# Two Helices Against an Anti-Sigma Factor Antagonist

Target, an anti-sigma factor antagonist (possibly one domain of it): MKYTVEKTEKYVLFQLHEEKLTSITAPDLKTELVTLNAEGFNNIILNMTDVKYADSSGLSSILIGNRVCNNSGGLFVMCNVNDHVMKLLKISQLDTILTLLPTVEEGIDAVFLHEIQGDLEDEESAE

Starting binder, a 79-residue minibinder: DEEDEEEEKEEIELLLEFMFAFFLDFREEAKELFSKIDNTKDSEKRKRYEKELEDYTADFAAIFAKMVKKLIDLLEQQQ

Computed backbone of the complex, before any changes:
């Protein structure tokens, strides 16, 4: 599976360089996302710029990544999703579960907002 | 109109195809986890696989319920 990873203090920027997100790439993607979360990266931004096609197997691996990020209190964001994949997400109702933003920059903003919101909630609970 | 009805029928067909494929993917992943549970000798690893199966099943059920609700809505619009 072809990909690039940029690790920062607050998030991982994961760019998938595969044109197809299917049963061929899904196991490797699942493993990488789970591994990154296990390494302590609670916020992952998945950049889908190069992805042209996806099926249910590919989307299932993404849901697992979303699950592990949420369980650790972080955020999983998908960015640069093309019209074909977006149509599948909307028909399948996965757009109601996943955080979908147009650009990586908006994904980064969402991560920081999520962290601020979490900090405020912690302060209110402590009071 | 006839164009709107054809789009709704196409959307219903796509959703049904996706729901069927989504269930088959769930079935294959669940079978793999069951195999790991049955074949793992380490009780800590087995507990981890059982938790993974439980979480995966709950996620599948919640998502599949949303797909069913969408399907029902689309079928009612056809009437």
């Amino acid at each position: 599976m072809k990909y690039t990873v940029e690790k920062t203090e607050k998030y991982v920027l994961f760019q998938l360089h595969e044109e197809k997100l299917t049963s061929i790439t899904a196991p490797d993607l699942k493993t990488e996302l789970v591994t990154l979360n296990a390494e302590g990266f609670n916020n992952i931004i998945l950049n889908m710029t190069d992805v042209k096609y996806a099926d249910s197997s590919g989307l299932s691996s993404i849901l697992i990544g979303n699950r592990v990020c949420n369980n650790s209190g972080g955020l999983f964001v998908m960015c640069n999703v093309n019209d074909h994949v977006m149509k599948l997400l909307k028909i399948s109702q996965l757009d109601t579960i996943l955080t979908l933003l147009p650009t990586v920059e908006e994904g980064i903003d969402a991560v920081f907002l999520h962290e601020i919101q979490g900090d405020l909630e912690d302060e209110e609970s402590a009071e | 109109d006839e164009e709107d009805e054809e789009e709704e029928k196409e959307e219903i067909e796509l959703l049904l195809e996706f729901m069927f494929a989504f269930f088959l993917d769930f079935r294959e992943e669940a079978k793999e986890l069951f195999s790991k549970i049955d074949n793992t000798k380490d009780s800590e690893k087995r507990k981890r696989y059982e938790k993974e199966l439980e979480d995966y099943t709950a996620d599948f059920a919640a998502i599949f319920a949303k797909m069913v609700k969408k399907l029902i809505d689309l079928l009612e619009q056809q009437q």

## The site

The binder covers a mostly helical surface of the target. Its nonpolar part includes Leu59, Leu63, Ile91, Leu94 and Ile97. Around these lie the polar Ser56, Ser57, Ser60, Ser92 and Gln93, and the positive charges of Lys30, Arg67 and Lys87.

Two binder helices make the contacts. On helix 1, Glu11, Leu14 and Leu15 pack on target Ile91, Phe18 on Ser56, Leu59 and Ser92, and Phe22 on Leu63. Asp25 hydrogen-bonds to Ser56 and Ser57, and Glu29 pairs with Lys30. On helix 2, Asp55 and Asp59 form salt bridges with Arg67, Ile63 packs on Leu63, Leu94 and Ile97, Met67 on Ser92, and Lys66 and Lys70 on Gln93.

The structures and the binding outcomes here are all computed estimates based on predicted interfaces; none has been measured. Each candidate is compared with the baseline, the best design so far.

## Phe18, Asp25 and the serines

The first candidate carries two helix 1 changes, F18T and D25N, both facing the target's serines. Together they are predicted to diminish binding, so the baseline stays. Phe18 had packed on Ser56, Leu59 and Ser92; Thr18 keeps only Ser92. Asn25 gives up the contacts with Ser56 and Ser57 for a hydrogen bond to Ser60. The smaller side chain at 18 probably costs nonpolar contact, though the pair cannot be separated here.

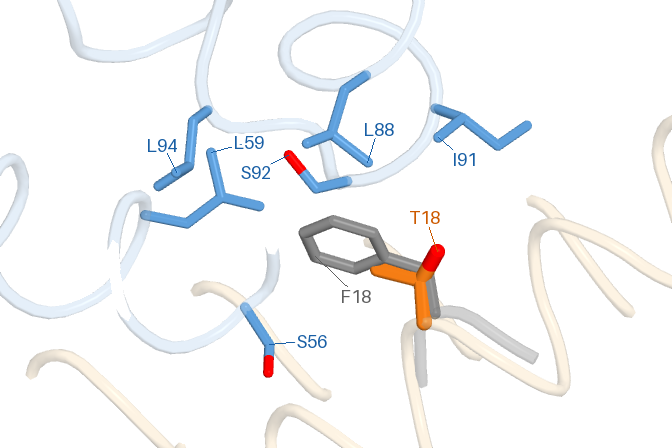
Close-up of F18T, with the old side chain in gray, the new one in orange and target residues, including Ser56, Leu59 and Ser92, in blue. These views use one predicted model apiece and draw its polar contacts as dashes; some don't hold up in repeat predictions, and the text doesn't count them.

## Both helices around Ile91, Arg67 and Gln93

The next candidate combines L14I on helix 1 with D59E and K66L on helix 2. The trio is predicted to be advantageous and becomes the new baseline. Ile14 still packs on Ile91, and Glu59 keeps the salt bridge with Arg67 that Asp59 had. The clearest difference is at 66, where lysine touched only Gln93 and leucine also reaches Ile97. A nonpolar side chain plausibly suits that spot better than a charged one, but no single change can claim the gain.

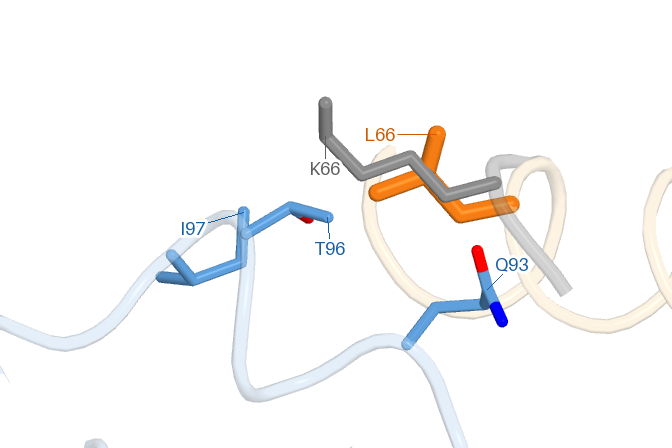
Close-up of K66L near target residues Gln93, Thr96 and Ile97.

L15E then stands alone, placing a negative charge on helix 1 where leucine packs on Ile91. It is predicted to be severely damaging, and the baseline is kept. The binder is modelled in a different pose, with Glu15 hydrogen-bonded to Ser23 of the target instead of resting on Ile91. The likely reason is that a charged side chain is a poor match for nonpolar Ile91.

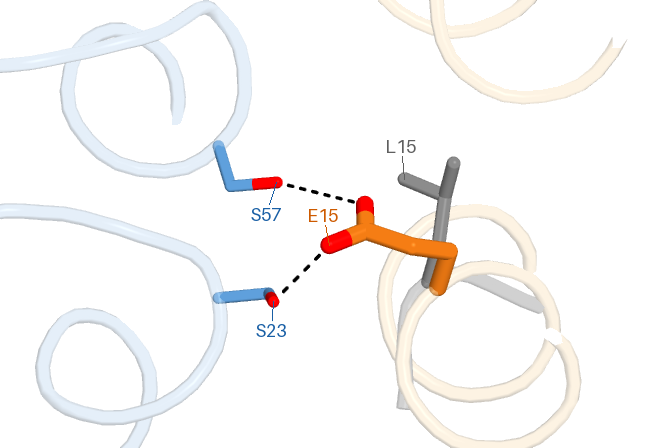
Close-up of L15E near target residues Ser23 and Ser57, with the old binder laid onto the new pose.

## Phe18 and the nonpolar patch

Three changes arrive together in the following candidate: F18R and F22V on helix 1, and I63Y on helix 2. The modelled interaction gets weaker, and the baseline is unchanged. Arg18 hydrogen-bonds to Ser56 and Ser60 and still packs on Leu59 and Ser92, but loses Leu94. Val22 no longer holds the contact with Leu63 that Phe22 made. Tyr63, in contrast, gains contacts with Ser92, Gln93 and Leu94. The added polar contacts do not make up for the rest, perhaps because nonpolar surface is lost at 18 and 22.

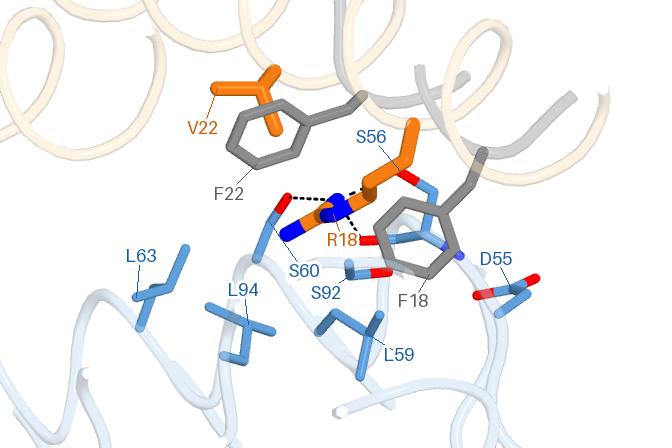
Close-up of F18R and F22V near target residues Ser56, Leu59, Leu63 and Leu94.

F18Y tests position 18 by itself, adding only a hydroxyl group to the ring. Even this is predicted to be damaging, and Phe18 remains in the baseline. Tyr18 still packs on Ser56, Leu59 and Ser92, picks up Leu88 and hydrogen-bonds to the backbone of Ala54, but it loses Leu94. The added polarity may be unwelcome in a largely nonpolar setting.

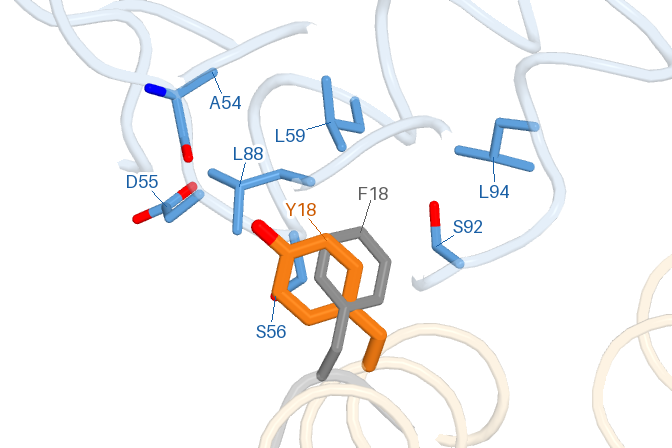
Close-up of F18Y near target residues Ala54, Ser56, Leu59, Leu88 and Leu94.

Another candidate spreads four changes over both helices: E7K on helix 1, and R48E, I63V and M67S on helix 2. As a set they are predicted to diminish binding, and none is carried forward. Positions 7 and 48 have no steady contact with the target before or after. Val63 keeps Ile97 but loses Leu63, and Ser67 gives up Met67's packing on Ser92 for a faint touch on Gln93. Phe18 also loses Ser56 and Leu59 as packing partners. Smaller side chains at 63 and 67 may leave less contact, but the set does not show which change matters.

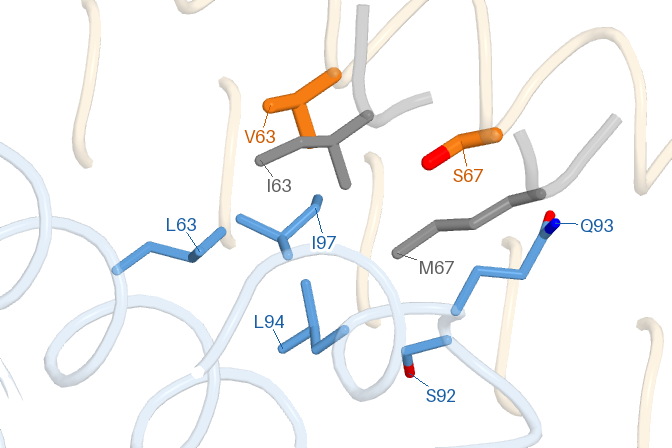
Close-up of I63V and M67S near target residues Leu63, Ser92, Gln93 and Ile97.

## The Lys87 end and the Arg67 side

E10Y and E11N replace two neighboring acids on helix 1, near Lys87 and Ile91. The pair is predicted to be damaging, leaving the baseline as it was. Glu10 made only slight contact with Lys87, and Tyr10 makes no steady contact at all. Asn11 still packs on Ile91. Removing two negative charges near a lysine could contribute, although the contacts lost are too minor to settle it.

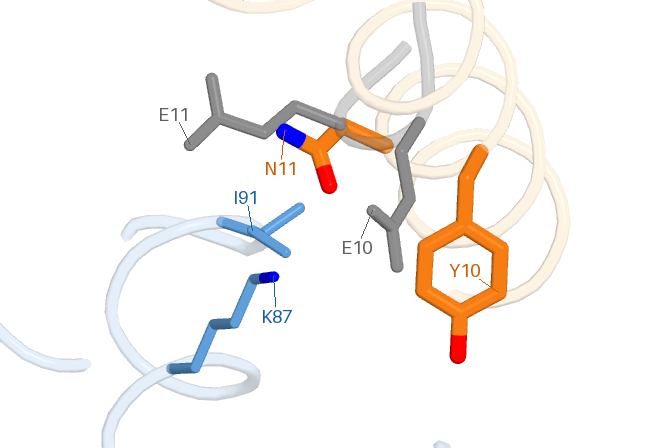
Close-up of E10Y and E11N near target residues Lys87 and Ile91.

On helix 2, Y56D and M67N are introduced together, one close to Arg67 and the other at Ser92. This candidate is predicted to boost binding and becomes the baseline. Tyr56 had hardly met Arg67, whereas Asp56 forms a salt bridge with it. Asn67 replaces methionine's packing on Ser92 with a hydrogen bond to that residue's backbone. Both new side chains fit polar or charged partners, a plausible reason for the gain, which the two changes share.

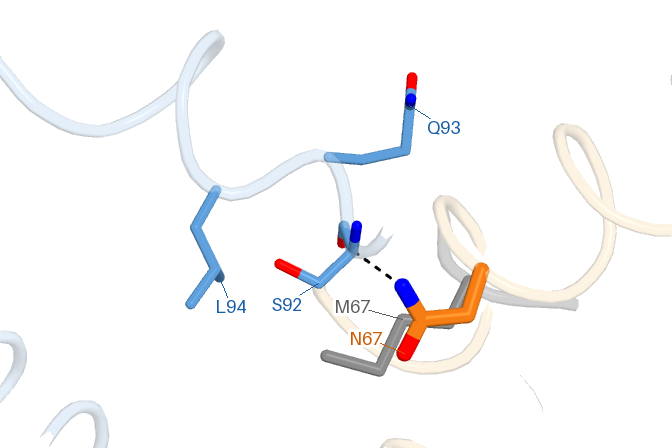
Close-up of M67N near target residues Ser92, Gln93 and Leu94.

The next four changes are I14L and L15R on helix 1, and D56N and L66M on helix 2. Together they are predicted to weaken the interaction greatly, and the baseline holds. Leu14 and Met66 keep the contacts of the residues they replace. Arg15 still packs on Ile91 and adds a hydrogen bond to its backbone, while Asn56 has only a hydrogen bond to Arg67 where Asp56 had a salt bridge. The charge brought in at 15 and the charge lost at 56 are both reasonable suspects, but neither is isolated.

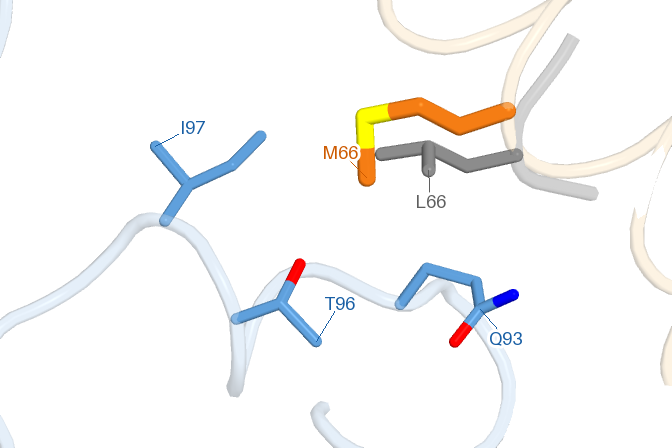
Close-up of L66M near target residues Gln93, Thr96 and Ile97.

## Ser56 and the reach of helix 2

A21G trims one small side chain on helix 1, beside Ser56. The change is predicted to be advantageous, and Gly21 enters the baseline. Alanine only grazed Ser56, and glycine does the same, so the contacts do not explain the improvement.

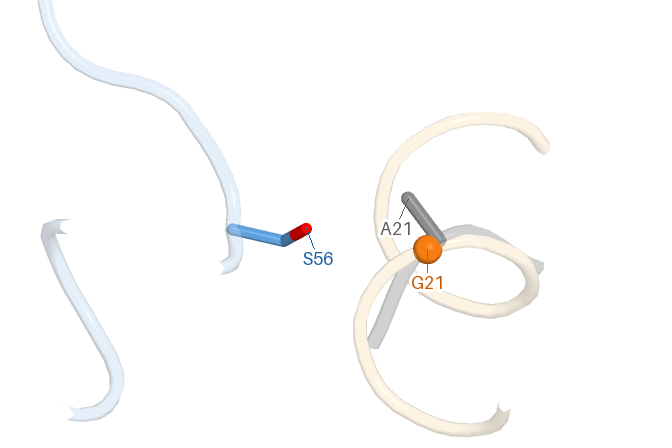
Close-up of A21G near target residue Ser56.

D55E lengthens an acidic side chain on helix 2, next to Arg67. It is predicted to be tolerated, with binding about the same, and the baseline keeps Asp55. The packing on Arg67 and the hydrogen bond from residue 55's backbone both remain. Glu55 adds a salt bridge with Arg67 and a hydrogen bond to Asn71, yet no clear benefit follows. Arg67 already has acidic partners at 56 and 59, so another may add little.

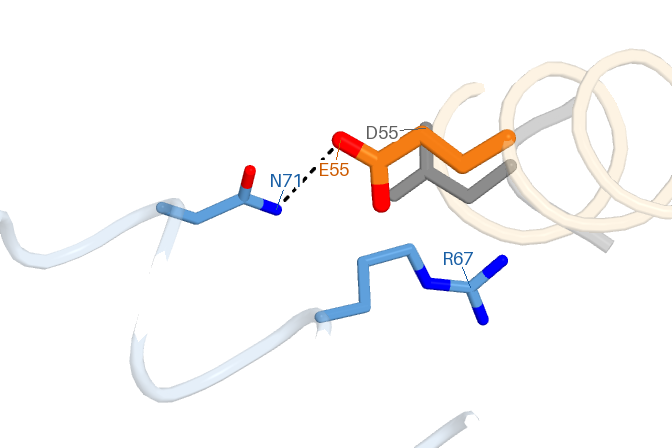
Close-up of D55E near target residues Arg67 and Asn71.

I63M exchanges one nonpolar side chain for another on helix 2. Binding is predicted to diminish, so Ile63 stays. Methionine packs on the same Leu63, Leu94 and Ile97 as isoleucine, and Glu59 even gains contact with Leu63. Nothing in these contacts accounts for the loss.

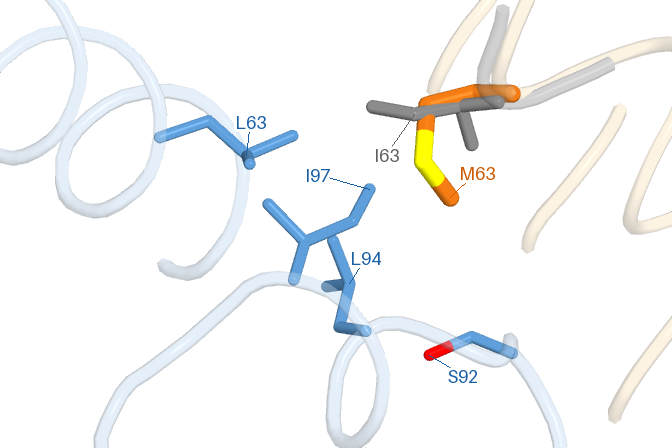
Close-up of I63M near target residues Leu63, Ser92, Leu94 and Ile97.

E59Y puts an aromatic ring on helix 2 where an acid faces Arg67. The modelled interaction becomes weaker, and Glu59 is retained. Tyr59 packs on Leu63 and Arg67 and hydrogen-bonds to the backbone of Leu63, but the salt bridge with Arg67 is gone. Losing a polar partner for that arginine is the probable cost.

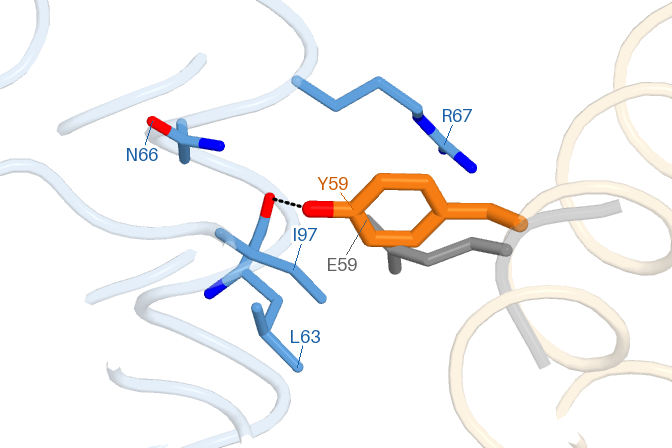
Close-up of E59Y near target residues Leu63, Asn66, Arg67 and Ile97.

## Contacts across both helices

E10W on helix 1 is joined by E59Q and L66F on helix 2. This combination is predicted to be highly damaging, and the baseline does not move. Glu10 now forms a salt bridge with Lys87 in the baseline, and Trp10 has no steady contact to replace it. Gln59 has only faint contact with Arg67, while Phe66 still packs on Gln93 and Ile97. The loss of two salt bridges is a likely contributor, though the share of each change is unknown.

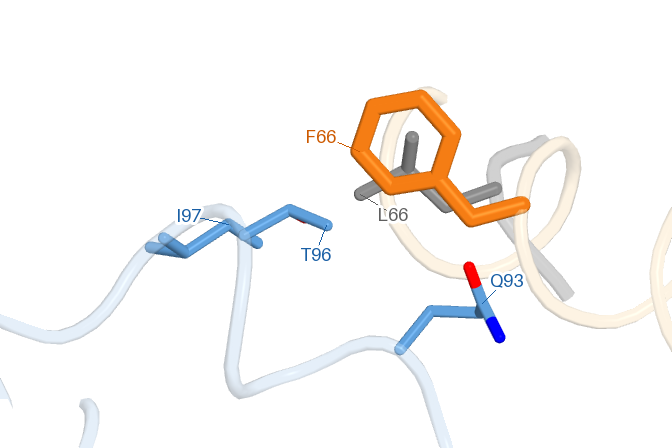
Close-up of L66F near target residues Gln93, Thr96 and Ile97.

The following candidate brings E7K, K9R and D25N on helix 1 together with I63V on helix 2. The group is predicted to be advantageous and becomes the baseline. Positions 7 and 9 have no steady target contact in either version. Asn25 exchanges Asp25's bonds to Ser56 and Ser57 for one to Ser60, and Val63 keeps Leu94 while losing Leu63 and Ile97. Glu59 gains packing on Leu63. With fewer direct contacts at the changed positions, the contacts do not explain the gain.

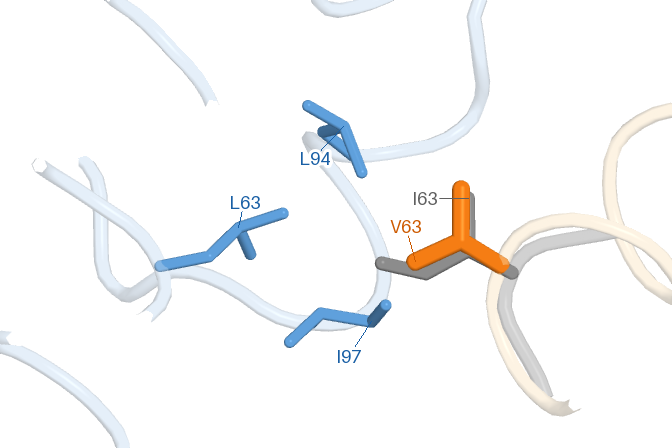
Close-up of I63V near target residues Leu63, Leu94 and Ile97.

D1S, in the loop before helix 1, is combined with N25H and E32N on helix 1 and E59Q on helix 2. The set is predicted to be tolerated, with no clear change in binding, and the baseline stands. Positions 1 and 32 do not steadily touch the target. His25 packs on Ser60 instead of hydrogen-bonding to it, and Gln59 keeps its packing on Leu63 and a hydrogen bond to Arg67. That remaining polar contact may soften the loss of the salt bridge.

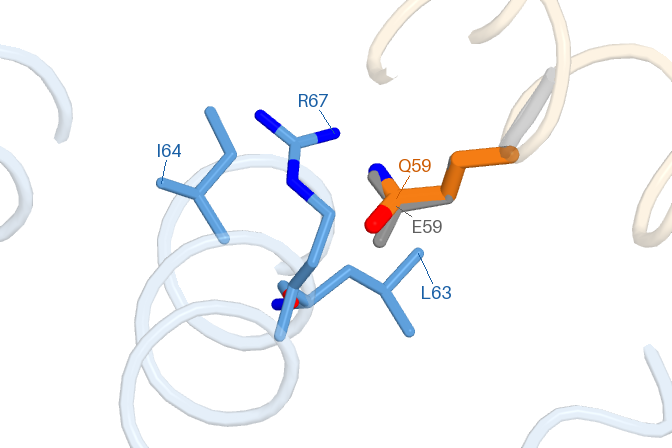
Close-up of E59Q near target residues Leu63, Ile64 and Arg67.

The overall best is therefore the candidate that introduced E7K, K9R, D25N and I63V, and it is predicted to bind far better than the starting design: DEEDEEKEREEIEILLEFMFGFFLNFREEAKELFSKIDNTKDSEKRKRYEKELEDDTAEFAAVFALNVKKLIDLLEQQQ

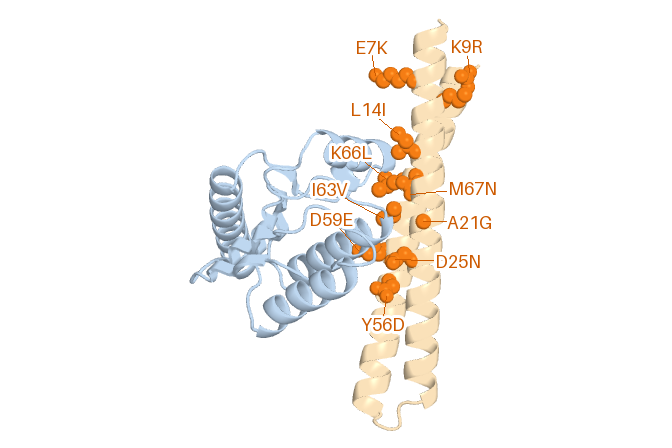
The whole final complex, with the target in pale blue, the binder in pale orange and the side chains that differ from the start shown as orange spheres.

## What this target wants from a binder

The predictions favor a nonpolar core on helix 1. Position 18 wants phenylalanine: tyrosine alone weakens the modelled interaction, and threonine and arginine appear only in weaker combinations. Position 15 wants leucine against Ile91. Glutamate there is severely damaging by itself, and arginine occurs in a combination that fares just as badly. Leucine and isoleucine both pack on Ile91 from position 14, but they are never compared alone.

On helix 2, position 66 appears to suit leucine, which reaches Gln93 and Ile97, although its gain was shared. Position 63 accepts isoleucine or valine in strong designs, while methionine alone is worse despite equal contacts.

Around the core, charge and polarity should match the target. Arg67 favors acids at 56 and 59, and position 55 works with either aspartate or glutamate. Tyrosine at 59 is best avoided; glutamine is less certain, having appeared in one tolerated set and one very poor one. Glutamate at 10 suits Lys87, and both aromatic replacements came in weaker combinations. Asparagine at 67 can bond to the backbone of Ser92, and asparagine at 25 can reach Ser60, though neither was tested alone. Glycine at 21 is favored in its own right, for reasons the contacts leave open.